Variants of a minibinder against YbeY

The target is YbeY from Chloroflexota, a bacterial endoribonuclease, and the sequence used may represent a single domain. Its binding site spans helices, strands and loops, mixing aromatic side chains with many glutamates.

Target sequence: MSHQIEIYDEKELISENLDINTLIIKACNFTLKAEGVCSPKLLSINFTDDKEMAFLNNKYMGYNKTTDVLSFNEISIGTQEKYNWPKEEKVSHERIGEIIISVPQVIKQCMNNFNHECVKLVVHGLLHILGYDHALKKEELIMFNKTDDILSYIFKKN

Starting binder, with 80 residues and three helices: MTKKEKLDLKIEKFKEFYILLKEYEKKDKKDVTDEQVKQLEDLIIDALFIEFVSKNENLAARFARYYRKFKLFIRRLNSN

Folding the sequences together gives this model.
Amino acid sequence: MSHQIEIYDEKELISENLDINTLIIKACNFTLKAEGVCSPKLLSINFTDDKEMAFLNNKYMGYNKTTDVLSFNEISIGTQEKYNWPKEEKVSHERIGEIIISVPQVIKQCMNNFNHECVKLVVHGLLHILGYDHALKKEELIMFNKTDDILSYIFKKN
Amino acid sequence: MTKKEKLDLKIEKFKEFYILLKEYEKKDKKDVTDEQVKQLEDLIIDALFIEFVSKNENLAARFARYYRKFKLFIRRLNSN
Repeated sequence: MSHQIEIYDEKELISENLDINTLIIKACNFTLKAEGVCSPKLLSINFTDDKEMAFLNNKYMGYNKTTDVLSFNEISIGTQEKYNWPKEEKVSHERIGEIIISVPQVIKQCMNNFNHECVKLVVHGLLHILGYDHALKKEELIMFNKTDDILSYIFKKN
Repeated sequence: MTKKEKLDLKIEKFKEFYILLKEYEKKDKKDVTDEQVKQLEDLIIDALFIEFVSKNENLAARFARYYRKFKLFIRRLNSN
């Protein structure tokens, strides 16, 4: 089973980082497998700047500030969309969601390990898409442990 | 105007944005007019008051996807 992980960087904010796409794809595939996602999915990951992230964060959440990651699930299980949406182009894989990451926030938070922090935020966003909820303490701990396990796998020295 | 009527209006603006973006993406960049770009910008500004829909099903992810497509479309129009 092969998932499709699309990475968008329209402003070329990570263009010089040769390893990050491979690490993200590996982390997303590992996460989806570990979470029992059996059918092929399409995940989109979008890198952006603080100006655009602050704009999006305001429109989605009402906060007048930037943030590091926004994530939105798009899981459709055989049901028609409620708002009679215009017909979209067919894709080979069912869409699972969108992750939006501010590159400046990753740089600010990464403590000289950009790839680790970037993959951490991607994995965190994907777990949110898969239904984990930070508001529940039990699920928060589960998300932390799962994220930590995935990062250990992706960045193991051996 | 009720909360539901405001939401419905925002959704219809978002649908219109999507339809026109899809149409204009098919054009050669020289055939896209400034008025058409302005039209898209005005529509996405109206759609960007869809905070009521961020909690609904697939609408938040759909907006993120078409906003991304819009930014890529604008980048293409401005490229040489």

All structures and binding effects described here come from prediction rather than measurement. Every mutation is in the binder, and each mutant is compared with the reference, meaning the best design up to that point, initially the starting binder.

What does Arg75Lys do in helix 3, where the arginine forms a salt bridge with target Glu12 and touches Glu10, hydrogen bonding to its backbone? Predicted affinity is essentially unchanged, and the reference stays. Lysine makes the same contacts, which suggests that either positive side chain serves here.

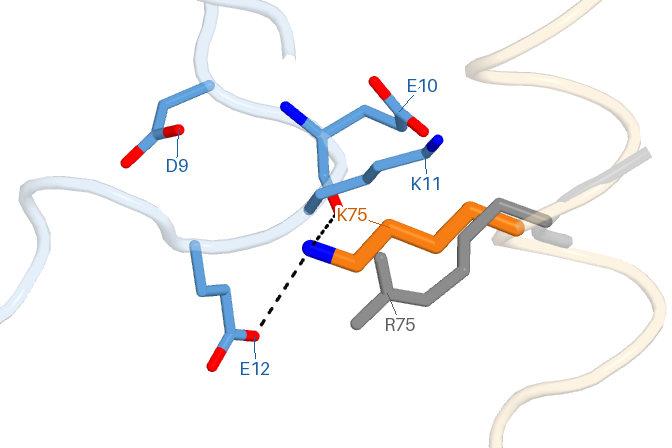
Arg75Lys is shown with the old side chain in gray, the new one in orange, and target residues including Glu10 and Glu12 in blue. Throughout, dashed lines are the polar contacts of just the one model drawn; the discussion ignores those that don't recur across predictions.

How does Arg65Glu fare, reversing a helix 3 charge that pairs with target Glu74 and Glu88 and lies against Arg95 and Glu98? It causes a large decrease in predicted affinity. The binder cannot be placed reliably, but a likely cause is the exchange of salt bridges for repulsion among the target's glutamates.

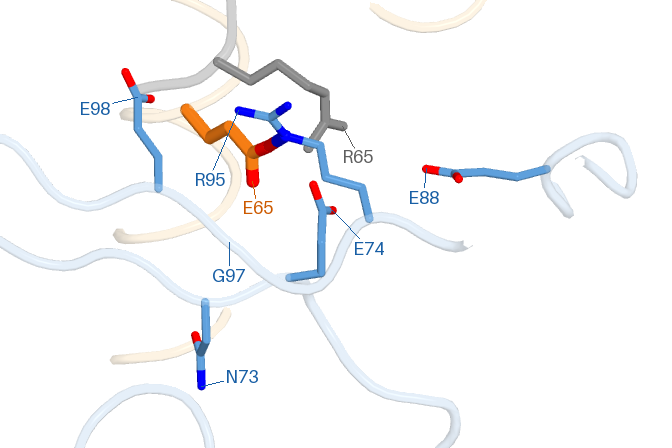
Arg65Glu is shown with target Glu74, Glu88, Arg95 and Glu98.

And Arg62Glu, one turn earlier, where the arginine rests on target Trp85 and forms a salt bridge with Glu88? Predicted affinity decreases sharply, leaving the bound arrangement uncertain. Glutamate would probably repel target Glu88 and cover the tryptophan ring less well.

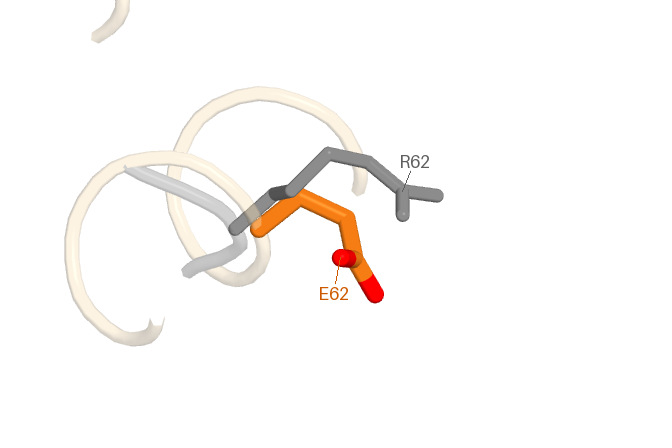
Arg62Glu is shown with the old binder laid onto the new pose and no target residue near enough to draw.

What follows from Phe63Leu, at a helix 3 ring that leans on target Tyr60? There is no appreciable change in predicted affinity, so phenylalanine stays. Leucine still touches the tyrosine, while binder Leu59 and Arg62 gain contact with target Ile75. The aromatic ring appears to offer nothing special here.

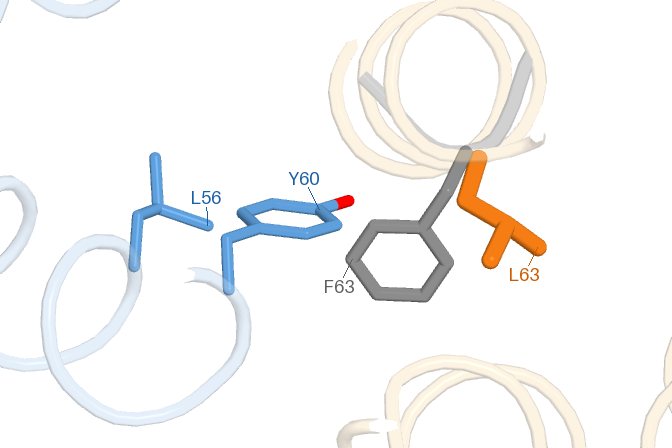
Phe63Leu is shown beside target Leu56 and Tyr60.

What is the effect of Arg65Lys, which keeps the positive charge facing target Glu74 and Glu88? Predicted affinity decreases greatly, and no dependable complex emerges. Charge alone seems insufficient. Arginine's longer reach and broad guanidinium group may let it engage both glutamates in a way that lysine's single amine cannot.

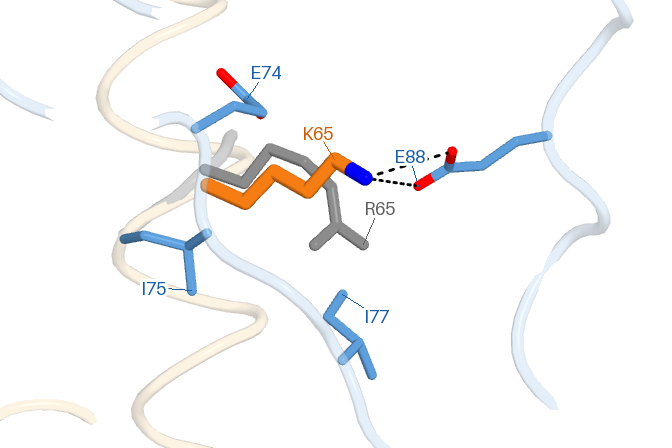
Arg65Lys is shown near target Glu74, Ile75 and Glu88, with the old binder superimposed on the new pose.

How about Leu59Gln, early in helix 3, where leucine nestles against target Tyr83 and Trp85? The result is a steep decrease in predicted affinity. The new contacts are uncertain, but putting a polar amide against these rings plausibly gives up hydrophobic packing and carries a cost for shedding water.

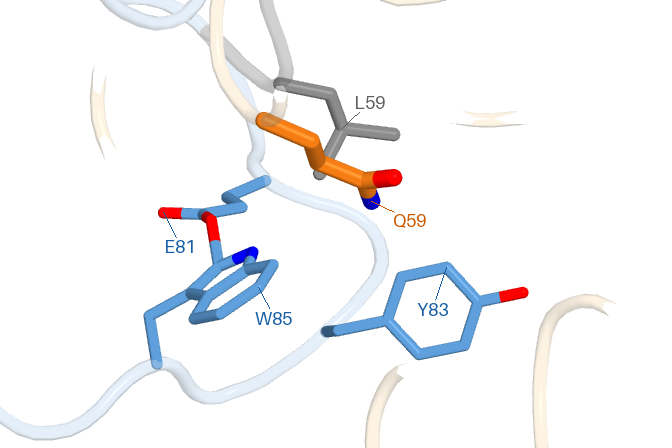
Leu59Gln is shown with target Glu81, Tyr83 and Trp85.

What happens with Arg68Lys, whose helix 3 arginine touches target Tyr8 and Asn46, hydrogen bonds to Ser44 and pairs with Glu98? Predicted affinity decreases by a wide margin, with no trustworthy placement of the binder. Lysine could supply a salt bridge, but it probably cannot span this set of strand residues as arginine does.

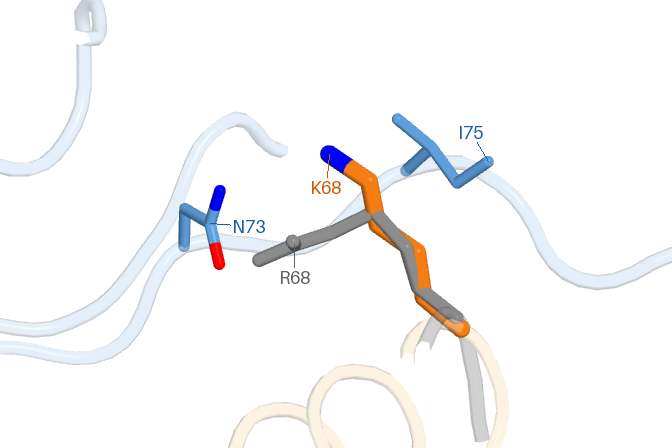
Arg68Lys is shown near target Asn73 and Ile75, with the old binder laid onto the new pose.

What comes of Ala61His, where a helix 3 methyl group meets target Phe72 and Glu74? A large decrease in predicted affinity follows. The geometry is unresolved, though the helix may lie too close to the target here to accommodate a ring.

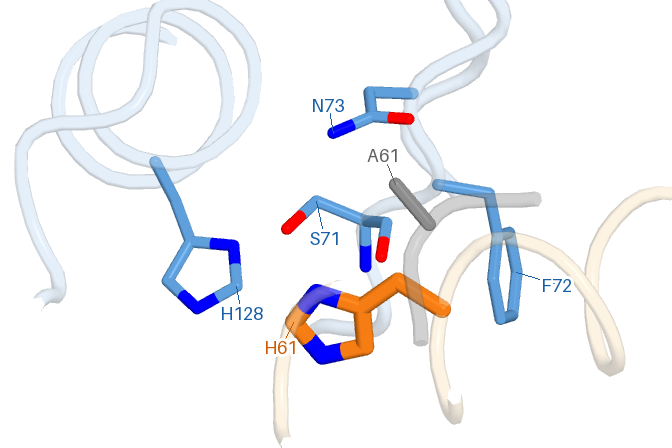
Ala61His is shown near target Phe72, Asn73 and His128, with the old binder overlaid on the new pose.

How does Arg62Tyr perform at the position touching target Trp85 and Glu88? Predicted affinity decreases strongly, and the binder's placement is doubtful. Tyrosine could in principle stack with tryptophan, but it cannot form a salt bridge. Taken with the glutamate mutant, this suggests that the positive charge matters.

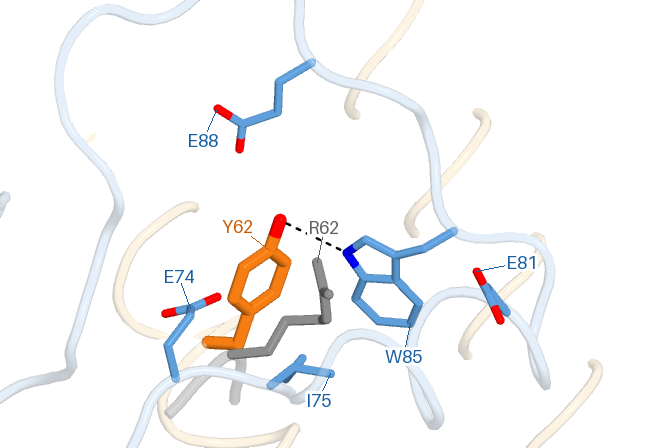
Arg62Tyr is shown with target Glu74, Trp85 and Glu88.

And Arg65Tyr, which puts a ring in place of the arginine bridging target Glu74 and Glu88? Here too, predicted affinity decreases greatly, without a reliable view of the contacts. Acidic, basic and aromatic replacements have all fared poorly, pointing to a need for both the charge and the shape of arginine.

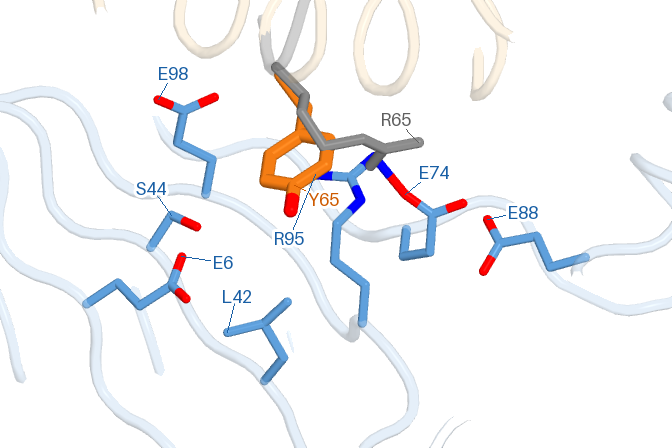
Arg65Tyr is shown among target residues including Glu74, Glu88, Arg95 and Glu98.

What do Lys15Phe, Phe49Gln and Glu51Asp do together? In helix 1, Lys15 hydrogen bonds to the backbone of target Tyr83 and Asn84 and lies along Trp85 and Pro86. In helix 2, Phe49 grazes target Lys59, and Glu51 has no consistent partner. Predicted affinity decreases, and the modelled complex is uncertain. Phenylalanine cannot make the lysine's hydrogen bonds, which may contribute, but the three effects cannot be separated.

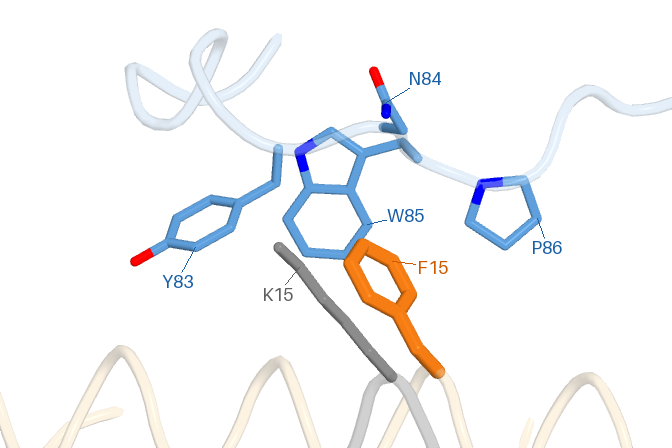
Lys15Phe is shown with target Tyr83, Asn84, Trp85 and Pro86.

What about Lys71Ile, at a helix 3 lysine lying against target Glu52? This mutation decreases predicted affinity. Isoleucine only brushes the glutamate, and contacts along helix 2 shift, with binder Leu48 leaving target Phe55 and Lys59. A long, positive side chain probably suits the acidic neighbor better than a branched hydrocarbon.

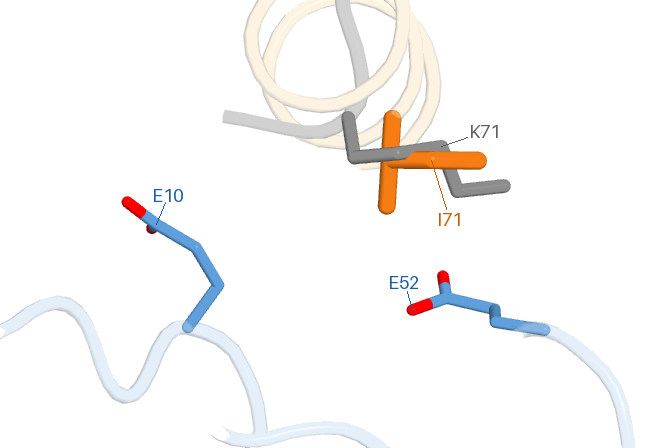
Lys71Ile is shown with target Glu10 and Glu52.

How does Phe52Gln play out, at a helix 2 position with no sustained target contact? Predicted affinity increases, and this mutant becomes the reference. Glutamine makes only glancing contact with target Lys59 and Tyr60, but binder Phe49 now settles against target Phe55 and Lys59. Binder Glu57 also trades its salt bridge with target Lys82 for a hydrogen bond to the backbone of Asn73. The benefit may be indirect, with removal of the ring letting the binder sit differently.

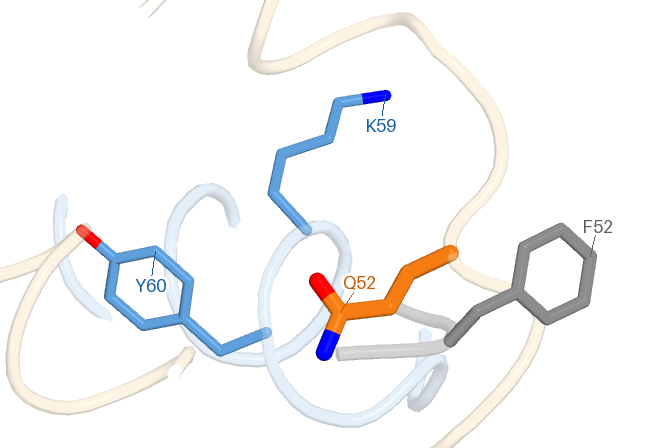
Phe52Gln is shown beside target Lys59 and Tyr60.

What results from combining Phe14Met, Phe49Asp and Glu51Tyr? In the reference, Phe14 of helix 1 touches target Trp85, Phe49 touches target Phe55 and Lys59, and Glu51 has no lasting contact. The combination increases predicted affinity, and all three are carried forward. Met14 keeps the tryptophan contact, Asp49 just reaches target Lys59, and Tyr51 lies against target Tyr60 and Met61. Binder Gln52 now hydrogen bonds to the backbone of target Asn58 and Lys59. Closer engagement of helix 2 is a plausible explanation, though no single mutation can take the credit.

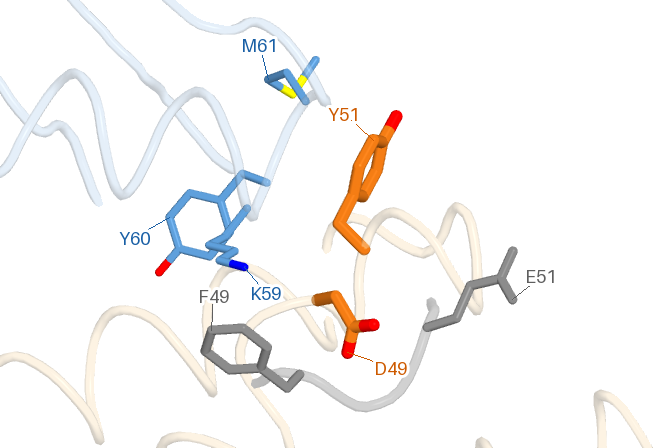
Phe49Asp and Glu51Tyr are shown with target Lys59, Tyr60 and Met61, with the old binder laid onto the new pose.

What does Arg62Asp do, replacing the arginine against target Trp85 and Glu88 with a short acid? Predicted affinity decreases. Aspartate hydrogen bonds to target Gln80, but it loses the arginine's contacts and sits near the like charge of target Glu74. As with the other replacements here, the acidic surroundings seem to favor a long, positive side chain.

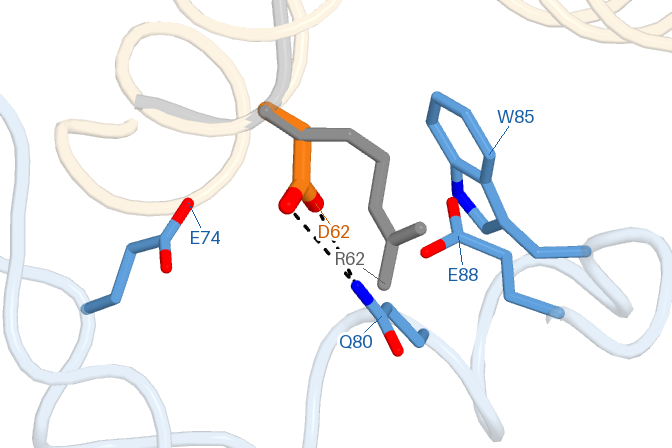
Arg62Asp is shown with target Glu74, Gln80, Trp85 and Glu88.

How does Asn58Asp fare near the start of helix 3, where asparagine touches target Glu74? It brings a decrease in predicted affinity. Aspartate hydrogen bonds to the backbone of target Ile75, while binder Glu57 loses its bond to the side chain of target Asn73. Since size hardly changes, an added negative charge near the target's glutamate is a likely cost.

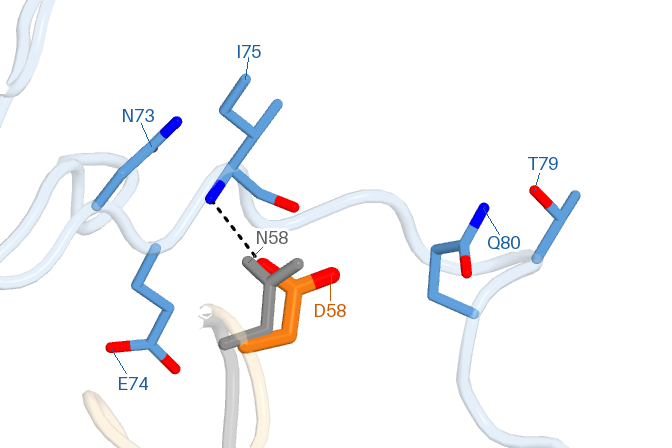
Asn58Asp is shown with target residues including Asn73, Glu74 and Ile75.

What is the joint effect of Lys15Ile, Leu48Ile and Glu57Leu? Binder Lys15 hydrogen bonds to the backbone of target Tyr83 and touches Trp85 and Pro86. Binder Leu48 rests on target Phe55 and Lys59, and binder Glu57 hydrogen bonds to target Asn73. Predicted affinity decreases sharply, and the new contacts cannot be established. Lost hydrogen bonds or altered packing in helix 2 could each be responsible.

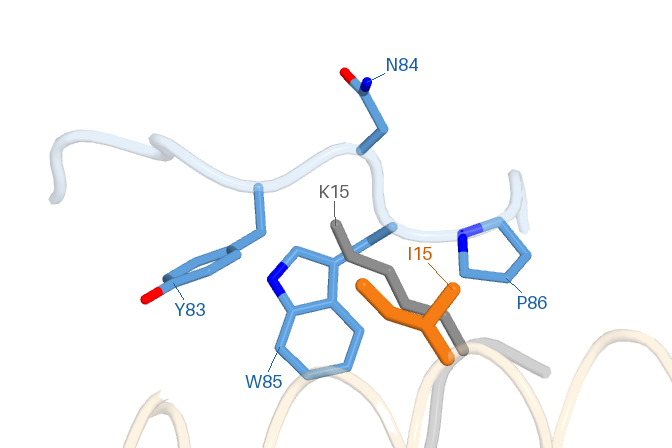
Lys15Ile is shown with target Tyr83, Asn84, Trp85 and Pro86.

What happens with Phe63Ser, which exchanges the ring against target Tyr60 for a small polar side chain? Predicted affinity increases greatly, making this mutant the reference. Serine hydrogen bonds to the tyrosine, and binder Ala60 gains contact with it too. Binder Asp49 settles against target Lys59, and binder Asn58 forms a backbone-to-backbone hydrogen bond with target Asn73. Since leucine made little difference in an earlier reference, the gain probably reflects the hydroxyl, the much smaller size, or both.

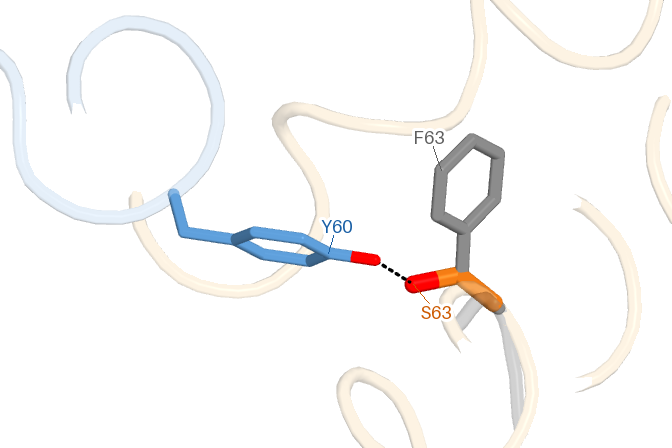
Phe63Ser is shown beside target Tyr60.

And Ala61Leu, enlarging the side chain that meets target Phe72 and Glu74? Predicted affinity decreases, so alanine stays. Leucine keeps those partners and also reaches target Gly97 and Glu98, but binder Glu57 loses hydrogen bonds to target His128 and the backbone of Asn73. As with histidine, extra bulk may disturb the seating of the helix, outweighing any added contact.

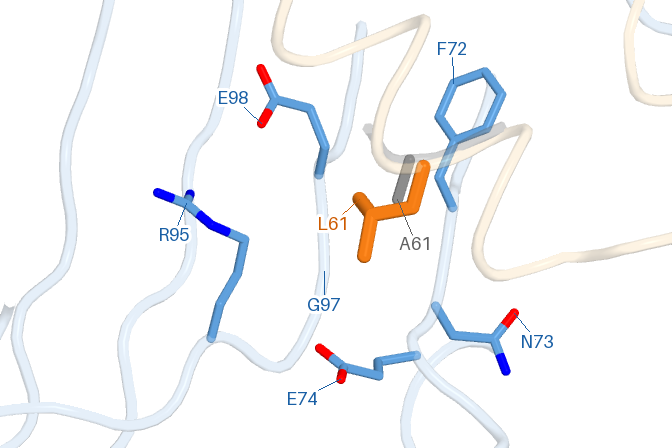
Ala61Leu is shown with target residues including Phe72, Glu74, Gly97 and Glu98.

The best design overall carries Phe14Met, Phe49Asp, Glu51Tyr, Phe52Gln and Phe63Ser. Its predicted affinity is far higher than that of the starting binder, and its interface is modelled with confidence.

Final sequence: MTKKEKLDLKIEKMKEFYILLKEYEKKDKKDVTDEQVKQLEDLIIDALDIYQVSKNENLAARSARYYRKFKLFIRRLNSN

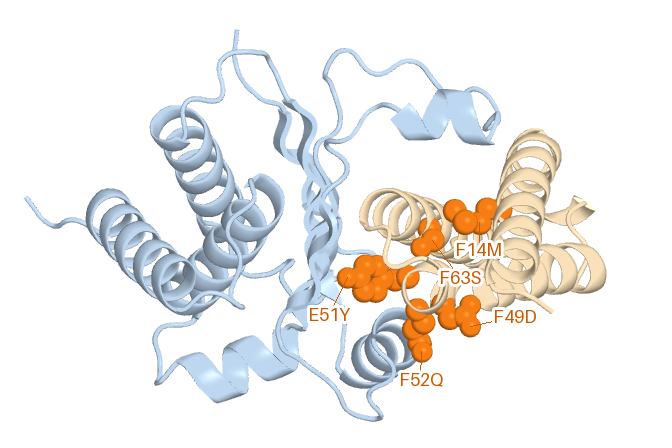
The final complex is shown with the target in pale blue, the binder in pale orange, and side chains that differ from the start as orange spheres.

What, then, does this target want from a binder? The predictions favor an interface built on helix 3, with arginines facing the target's acids: binder Arg62 toward Glu88, binder Arg65 between Glu74 and Glu88, and binder Arg68 toward Glu98. Lysine suits position 71 beside target Glu52, and position 75 accepts either arginine or lysine. The same helix does best with hydrophobic Leu59 against target Tyr83 and Trp85, small Ala61 against target Phe72, and Ser63 hydrogen bonding to target Tyr60.

The other helices add support. In the favored design, binder Met14 and Lys15 lie against target Trp85, while binder Leu48, Tyr51 and Gln52 engage the target helix carrying Phe55 to Met61 through packing and hydrogen bonds to its backbone. Of these positions, only 52 is tested alone, so the other preferences are less certain.

The predictions argue against acids at binder positions 58, 62 and 65, tyrosine at 62 or 65, and lysine as a stand-in for arginine at 65 or 68. They also disfavor a polar amide at 59, isoleucine at 71, and bulk at 61, and they prefer glutamine at 52 and serine at 63 to large hydrophobic rings.